Target, regulatory protein GemA from Oscillospiraceae: MAGMSAERKPPSIRTVWGIAKSPELRLEDEDLYAVVYRETGKESLRKLTAGELSRVIRALQEMKDSARQNAGRKRTDEGGDPRTVEQRRKLYKEMRDLGWSEAQVNGLARRMFQVERIEWLGPAQCGKLIEALKAIHARGRRKEAET

Starting minibinder: SEEEERRNRELVAGMRAGLEEDKERAEALLDAGAMTLHQIDIYKSKVEYHLGDYREFRENVDNEELRRQVRELAAQARRLQARLEAAERALKAQ

Predicted starting complex, target first:
Amino acid sequence: MAGMSAERKPPSIRTVWGIAKSPELRLEDEDLYAVVYRETGKESLRKLTAGELSRVIRALQEMKDSARQNAGRKRTDEGGDPRTVEQRRKLYKEMRDLGWSEAQVNGLARRMFQVERIEWLGPAQCGKLIEALKAIHARGRRKEAET
Amino acid sequence: SEEEERRNRELVAGMRAGLEEDKERAEALLDAGAMTLHQIDIYKSKVEYHLGDYREFRENVDNEELRRQVRELAAQARRLQARLEAAERALKAQ
């Protein structure tokens, strides 16, 4: 089963609620809990293990993808907290300007926030990561000027 | 940056509105004595969501006025959490 490593930062209840309340889904509380029960056999979101949380998140993401497909819109950068979509686009721009790979940016996110993927960052974390990339870029230009 | 400051103010406003909505609904049920163990699980998980969001904000944003506002939201969320925990204990004791 994917994502079963005990060493990884686990998915969270925060992510579950973020996806459930996204503009594409806007699930009622009981609709979310129906998904929790369907995926895990449990009636409590708070008692889920990390593996069970991952299953619920995957199911919610699949529902979100299906809703976008039915609406006839393509959202290739969707995933994680919907509040960060524009910030994540800005991260990709900064990443491109730096010449960094996505793996390098994810590595920085992991070091700074213990979050494995940038789409799982919260809005404040994304803002801080953007500023960190800008600062790294500025330091690199300064070093080049000194040589 | 000005953009970051504006975004952070909007984020706090959204966090306040989201908590107020959950508080209003949860407190109406608590006040009426109508809260079930299932509803307690729902609202406790929502409080956990809010508190995590506030902690992340405070860890990543340096604006002291906004941090003060988020500390107040956290205090409100913790008061709701305490009411939910008390209601849960009362229901389980019966």
């Amino acid at each position: 089963m994917a994502g079963m490593s005990a060493e990884r930062k686990p998915p969270s209840i925060r992510t579950v609620w973020g996806i459930a309340k996204s503009p594409e889904l806007r699930l009622e509380d009981e609709d979310l809990y129906a998904v929790v029960y369907r995926e895990t056999g449990k009636e409590s979101l708070r008692k889920l293990t990390a593996g069970e949380l991952s299953r619920v998140i995957r199911a919610l993401q699949e529902m979100k993808d299906s809703a976008r497909q039915n609406a006839g819109r393509k959202r290739t950068d969707e995933g994680g907290d919907p509040r960060t979509v524009e910030q994540r686009r800005k991260l990709y721009k900064e990443m491109r300007d730096l010449g960094w790979s996505e793996a390098q940016v994810n590595g920085l996110a992991r070091r700074m926030f213990q979050v494995e993927r940038i789409e799982w960052l919260g809005p404040a974390q994304c803002g801080k990561l953007i500023e960190a990339l800008k600062a790294i870029h500025a330091r690199g230009r300064r070093k080049e000027a000194e040589t | 940056s000005e953009e970051e400051e504006r975004r952070n103010r909007e984020l706090v406003a959204g966090m306040r509105a989201g908590l107020e909505e959950d508080k209003e609904r949860a407190e109406a049920l608590l006040d009426a004595g109508a809260m079930t163990l299932h509803q307690i699980d729902i609202y406790k998980s929502k409080v956990e969501y809010h508190l995590g969001d506030y902690r992340e904000f405070r860890e990543n944003v340096d604006n002291e006025e906004l941090r003060r506002q988020v500390r107040e939201l956290a205090a409100q969320a913790r008061r709701l959490q305490a009411r939910l925990e008390a209601a849960e204990r009362a229901l389980k004791a019966q």

All structures and changes in binding described here were computed, and none was measured experimentally.

## Variant 1: E56Y

Glu56, in the binder's second helix, formed a salt bridge with target Arg14, hydrogen-bonded to the backbone of Gln125 and touched Gly122 and Ala124. Its mutation to tyrosine was predicted to be harmless but no improvement, and the starting design remained the reference. Tyr56 instead lay against target Met1, and the binder shifted, losing its Leu11 contact with target Pro123. The glutamate's interactions therefore seemed dispensable in this background.

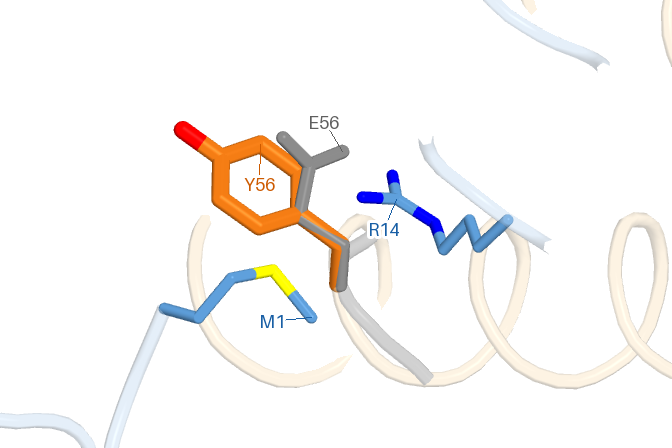
E56Y near target Met1 and Arg14, with the old binder overlaid on the new pose (old side chain gray, new one orange, target residues blue). Throughout, dashed lines are the polar contacts of just the one model drawn; some don't hold up in repeat predictions, and the text doesn't count them.

## Variant 2: E3D

Glu3, in the binder's first helix, only grazed target Lys90. Shortening it to aspartate was computed to be neutral, and the mutation was not kept. Asp3 made no persistent target contact, so little had apparently depended on this position.

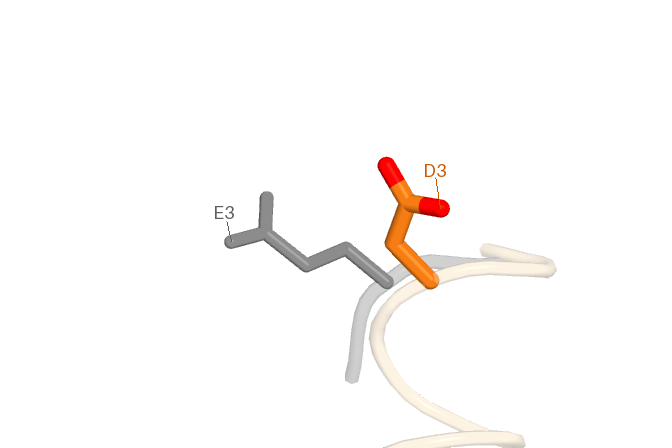
E3D, with the old binder overlaid on the new pose and no target residue near enough to show.

## Variant 3: K46I

Binder Lys46, in helix 2, rested against target Trp17 and formed a salt bridge with Asp29, although it also lay near the like-charged Lys21. The isoleucine variant was expected to be a weaker binder and was discarded. It could not be placed reliably on the target. Lysine probably suited the site because it offers both a hydrocarbon stem for the indole ring and a charge for the aspartate, and isoleucine lacks the charge.

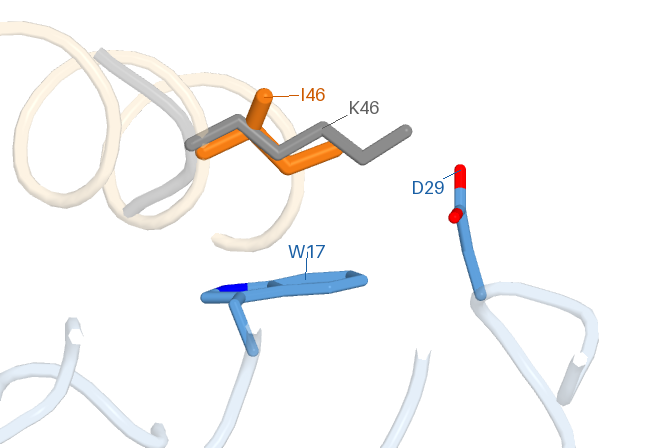
K46I beside target Trp17 and Asp29.

## Variant 4: S45V

Binder Ser45, also in helix 2, hydrogen-bonded to target Trp17 and Tyr33 and touched Leu45 and Arg46. Valine here was predicted to be harmful and was not adopted. The modelled binding mode became uncertain, plausibly because valine has no hydroxyl to pair with the polar groups of the two aromatic side chains.

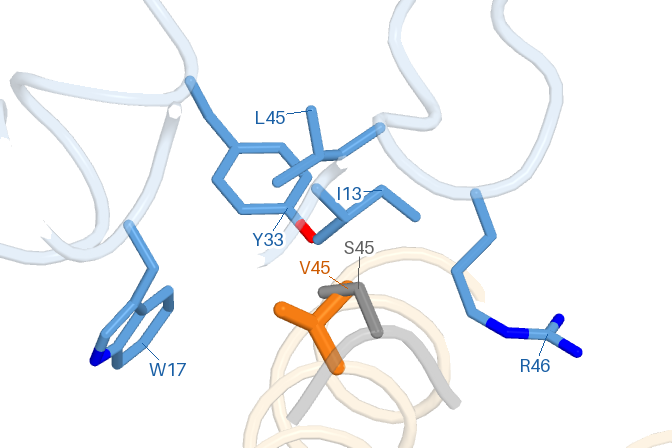
S45V among target Ile13, Trp17, Tyr33, Leu45 and Arg46.

## Variant 5: D41F

Asp41, a turn earlier in the same helix, hydrogen-bonded to target Tyr33, Ser44 and the backbone of Leu45, and lay against Arg46. Phenylalanine was computed to be highly unfavorable, leaving the reference unchanged. No dependable complex emerged. A large ring that cannot accept these hydrogen bonds was likely a poor fit for such a close, polar site.

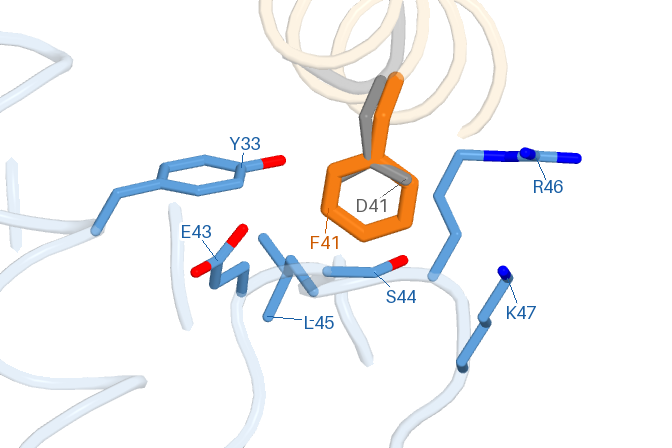
D41F overlaid on the earlier design's pose, with target Tyr33 and Glu43 through Lys47.

## Variant 6: E4Y and K46I

Glu4, in binder helix 1, sat near the like-charged target Glu131, while binder Lys46 engaged target Trp17 and Asp29. With both replaced, the variant was expected to be a much weaker binder and was dropped. Its position on the target was unresolved. Removing a possible repulsion evidently did not offset the loss of the lysine, and the larger decline than with K46I alone hinted that Tyr4 carried a cost of its own.

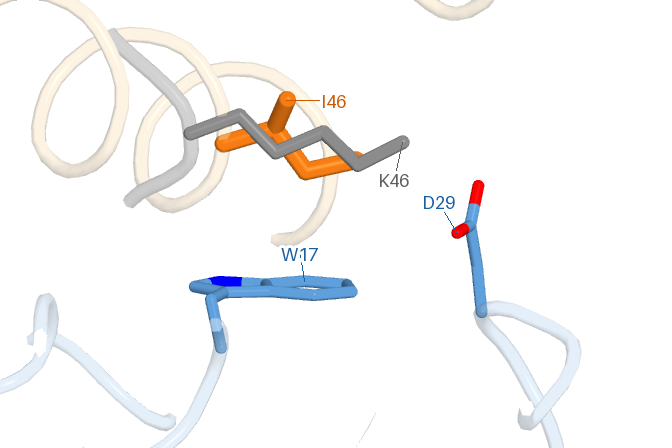
The K46I mutation of this pair, with target Trp17 and Asp29.

## Variant 7: S45T

Binder Ser45, the hydrogen-bond partner of target Trp17 and Tyr33, was changed to threonine. This was predicted to be helpful, and the variant became the reference. Thr45 kept the bond to Trp17 and added packing against that ring and Ile13, while still touching target Leu45 and Arg46. As the binder shifted, its Asp41 gained a salt bridge with target Arg46, its Tyr49 reached Gly18, and its Glu4 left the vicinity of Glu131. Threonine resembles valine in shape but retains a hydroxyl, so the site appeared to reward extra nonpolar bulk provided that hydrogen bonding was preserved.

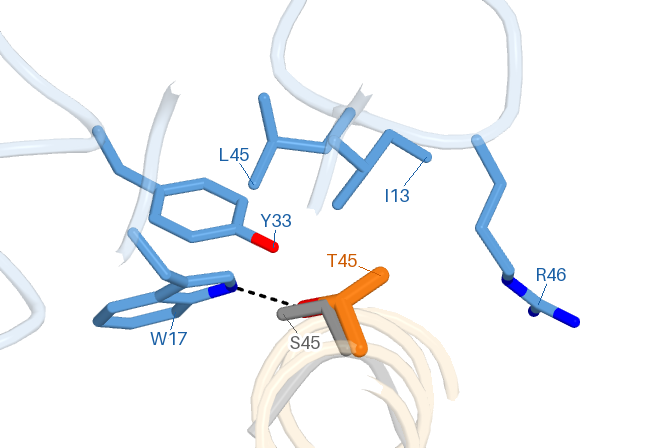
S45T with target Ile13, Trp17, Tyr33, Leu45 and Arg46, the old binder overlaid on the new pose.

## Variant 8: A32G and Q76T

Neither Ala32 in binder helix 1 nor Gln76 in helix 3 was in regular contact with the target. Together, the two mutations were computed to be favorable, and they were carried forward with S45T as the new reference. Gly32 and Thr76 also stayed clear of the target, so contacts did not explain the gain. An effect on the binder's own fold was possible, but neither mutation could be credited separately.

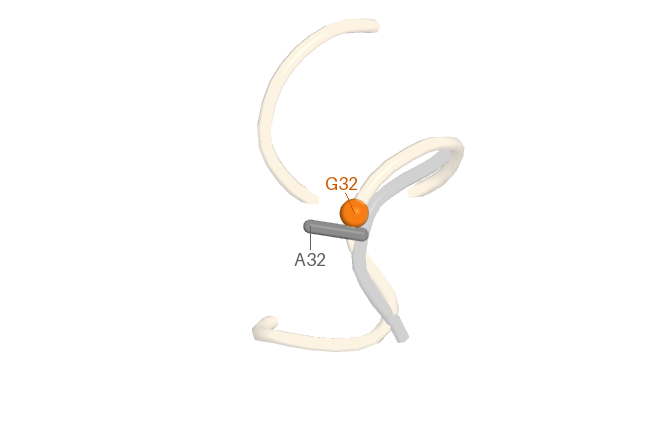
A32G, with no target residue within drawing distance.

## Variant 9: K44L

Binder Lys44, in helix 2, lay close to the positive charge of target Arg46. Substituting leucine was predicted to be very harmful, and the lysine was retained. Leu44 only brushed Arg46, and the binder shifted, bringing its His38 into a hydrogen bond with the backbone of target Glu43. These contacts did not account for the loss, but removing an apparent charge repulsion had brought no predicted benefit.

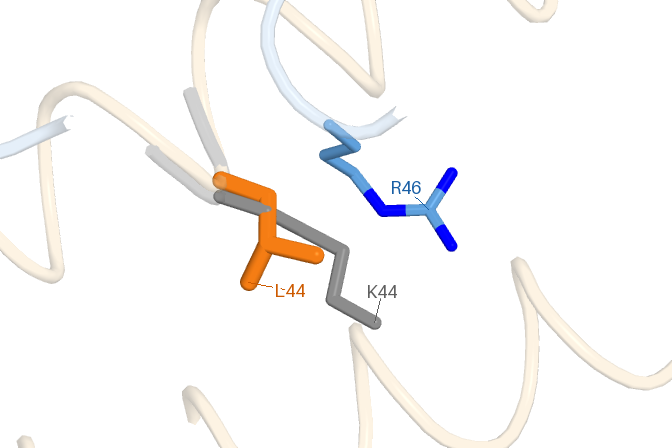
K44L next to target Arg46.

## Variant 10: M15F and E21K

Met15 and Glu21, both in binder helix 1, had no lasting contact with the target. The double mutant was expected to be a far weaker binder than the reference and was set aside. Its docking was uncertain. A bulkier side chain or a reversed charge might have disturbed the helical bundle, but the two effects could not be separated.

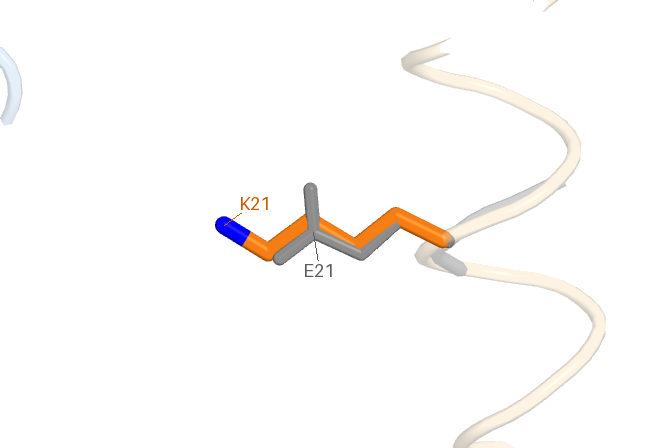
E21K overlaid on the earlier design's pose, with no target residue close enough to appear.

## Variant 11: Q39L

Binder Gln39 lay in helix 2 without consistently touching the target. Leucine at this position was computed to be strongly unfavorable and was rejected. The complex could no longer be modelled with confidence, a result that no lost contact explained.

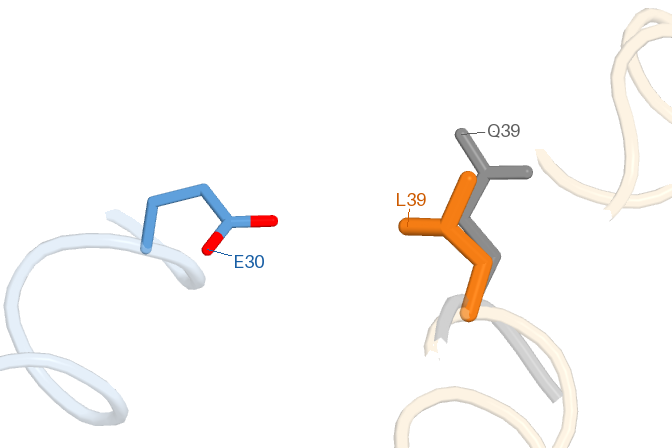
Q39L overlaid on the earlier design's pose, with target Glu30.

## Variant 12: H50F

His50, further along binder helix 2, likewise had no regular partner on the target. Exchanging it for phenylalanine was predicted to be severely harmful, so the reference stood. No well-defined binding mode was found. Any role of the histidine was presumably indirect, perhaps in supporting the helix that faced the target.

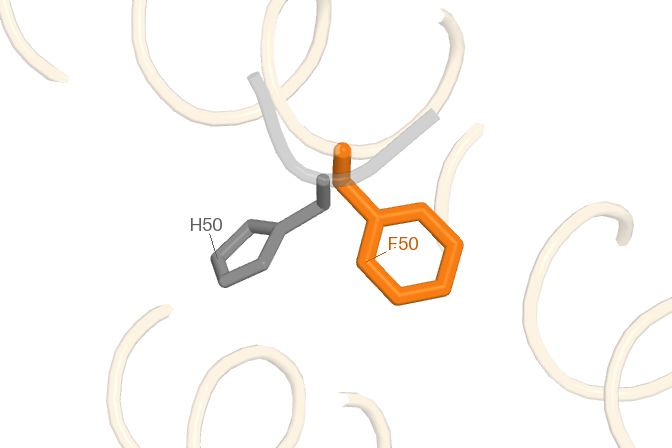
H50F, with no target residue near enough to be drawn.

## Variant 13: D41F

In the current reference, binder Asp41 formed a salt bridge with target Arg46 in addition to its hydrogen bonds with Tyr33, Ser44 and the Leu45 backbone. In this background too, the phenylalanine variant was expected to be a much weaker binder and was not kept. It again lacked a credible placement, supporting the inference that this site needed a small, polar side chain.

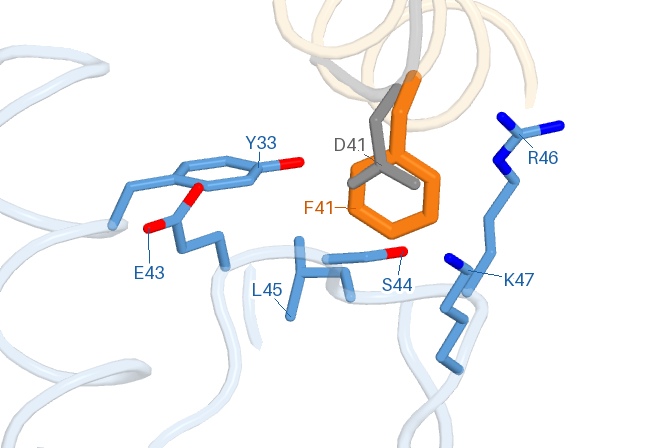
D41F overlaid on the earlier design's pose, alongside target Tyr33 and the stretch from Glu43 to Lys47.

## Variant 14: Y49W

Tyr49, in binder helix 2, lay across target Arg14, Trp17 and Gly18. Enlarging it to tryptophan was computed to be highly unfavorable, and tyrosine stayed. The variant's orientation on the target was poorly defined. The tyrosine ring probably fitted closely over the space left by the glycine, where a wider indole may have had no room.

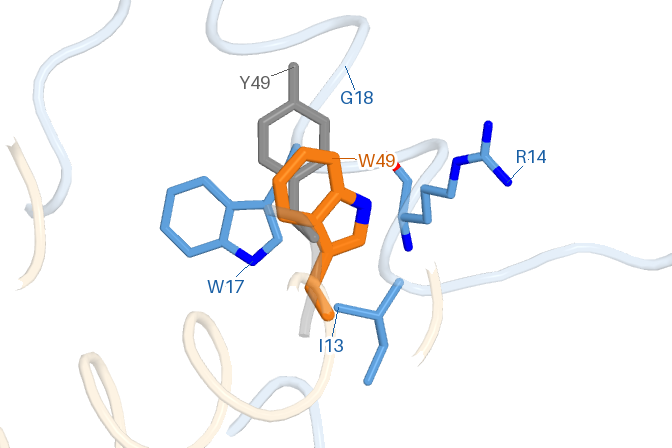
Y49W with target Ile13, Arg14, Trp17 and Gly18.

## Variant 15: G52W

Gly52, in binder helix 2, hydrogen-bonded through its backbone to target Arg14. Introducing tryptophan was predicted to be very harmful, and the reference was unchanged. Trp52 rested against Arg14, but the backbone hydrogen bond was gone. The large side chain likely blocked the arginine's approach to the main chain, and the new packing did not compensate.

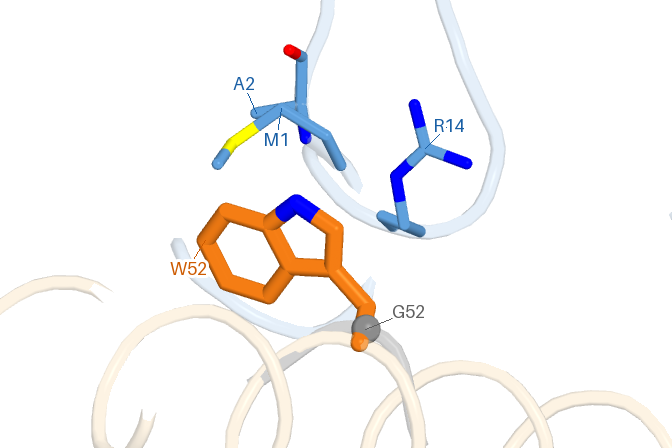
G52W with target Met1, Ala2 and Arg14.

## Variant 16: I40A and K44L

In binder helix 2, Ile40 made only marginal contact with target Arg46, and Lys44 lay near the same residue. The combined variant was expected to be a weaker binder and was not adopted. Ala40 lost touch with the target, while Leu44 and Asp41 both packed against Arg46. The decline was smaller than with K44L alone, suggesting that trimming position 40 helped accommodate the leucine, although I40A was not tested by itself.

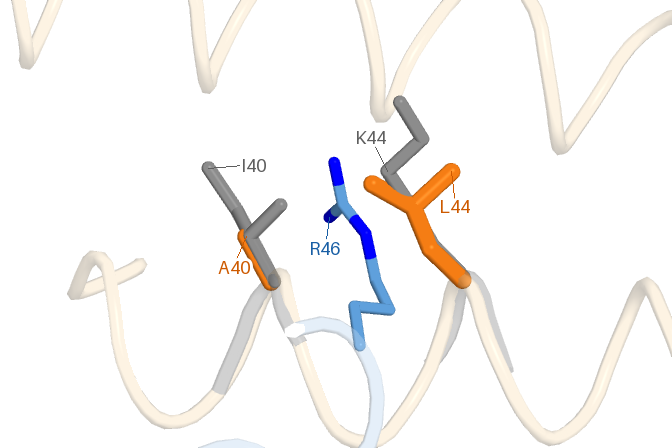
K44L and I40A beside target Arg46.

## Variant 17: T45S and E56D

Binder Thr45 now hydrogen-bonded to both target Trp17 and Tyr33 and touched Ile13, Leu45 and Arg46, while binder Glu56 formed a salt bridge with Arg14. Shortening both was computed to be strongly unfavorable, and the pair was discarded. Ser45 kept the hydrogen bonds but lost its packing with Ile13, Trp17 and Leu45. Asp56 kept the salt bridge and added a hydrogen bond to target Gln125. Target Arg46 lost its salt bridges with binder Asp41 and Glu88 and paired with Glu48 instead. The result agreed with the earlier advantage of threonine over serine, but a contribution from E56D could not be excluded.

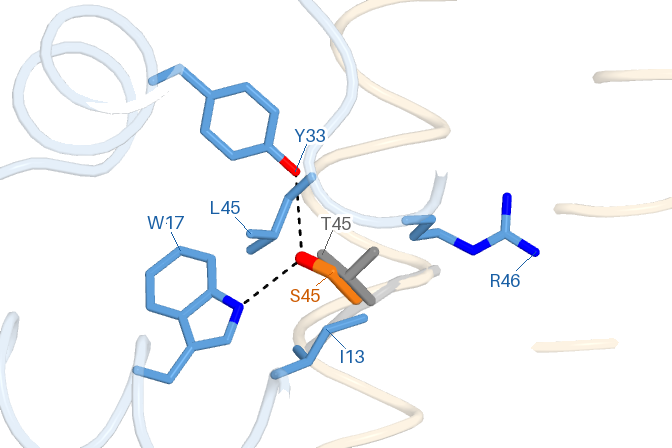
T45S with target Ile13, Trp17, Tyr33, Leu45 and Arg46, the old binder overlaid on the new pose.

## Final design

The best design was variant 8, carrying A32G, S45T and Q76T. It had a confidently modelled interface and was expected to be a much stronger binder than the starting design.

Final sequence: SEEEERRNRELVAGMRAGLEEDKERAEALLDGGAMTLHQIDIYKTKVEYHLGDYREFRENVDNEELRRQVRELAATARRLQARLEAAERALKAQ

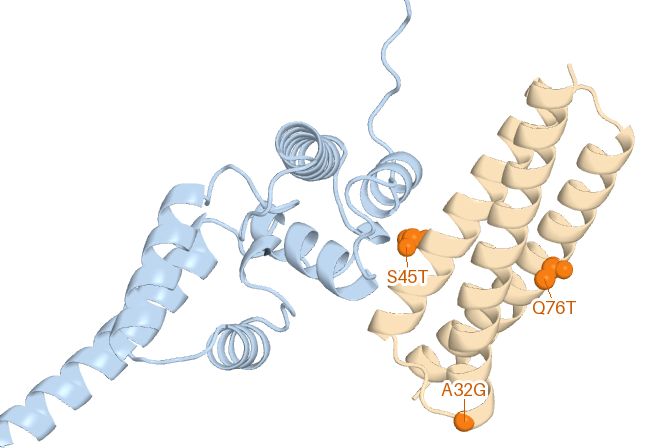
The final complex, with the target pale blue, the binder pale orange and the side chains that differ from the start as orange spheres.

## What the predictions favored

The predictions favored a binder whose second helix lay across target Trp17 and Tyr33, with Arg14 and Arg46 on the flanks. Binder positions 41, 45, 46 and 49 appeared to carry this interface. Position 41 suited a small acidic residue that could bond to target Tyr33, Ser44, the Leu45 backbone and Arg46. Position 45 did best with threonine, combining a hydroxyl for target Trp17 and Tyr33 with added packing against Ile13. Position 46 suited lysine, spanning target Trp17 and Asp29, and position 49 suited tyrosine over target Arg14, Trp17 and Gly18.

Around this core, binder Gly52 left its backbone open to target Arg14, which also paired with Glu56, although tyrosine had been tolerated at 56 in the starting design. Binder His38 bonded to target Glu30, Ile42 packed against Trp17 and Tyr33, and Glu88 paired with Arg46, but none of these three was varied.

The predictions disfavored large aromatic substitutions at binder positions 41, 49 and 52, and the loss of the hydroxyl at 45 or the charge at 46. They also disfavored nonpolar replacements of binder Gln39, Lys44 and His50, even though those residues made no evident favorable contact with the target.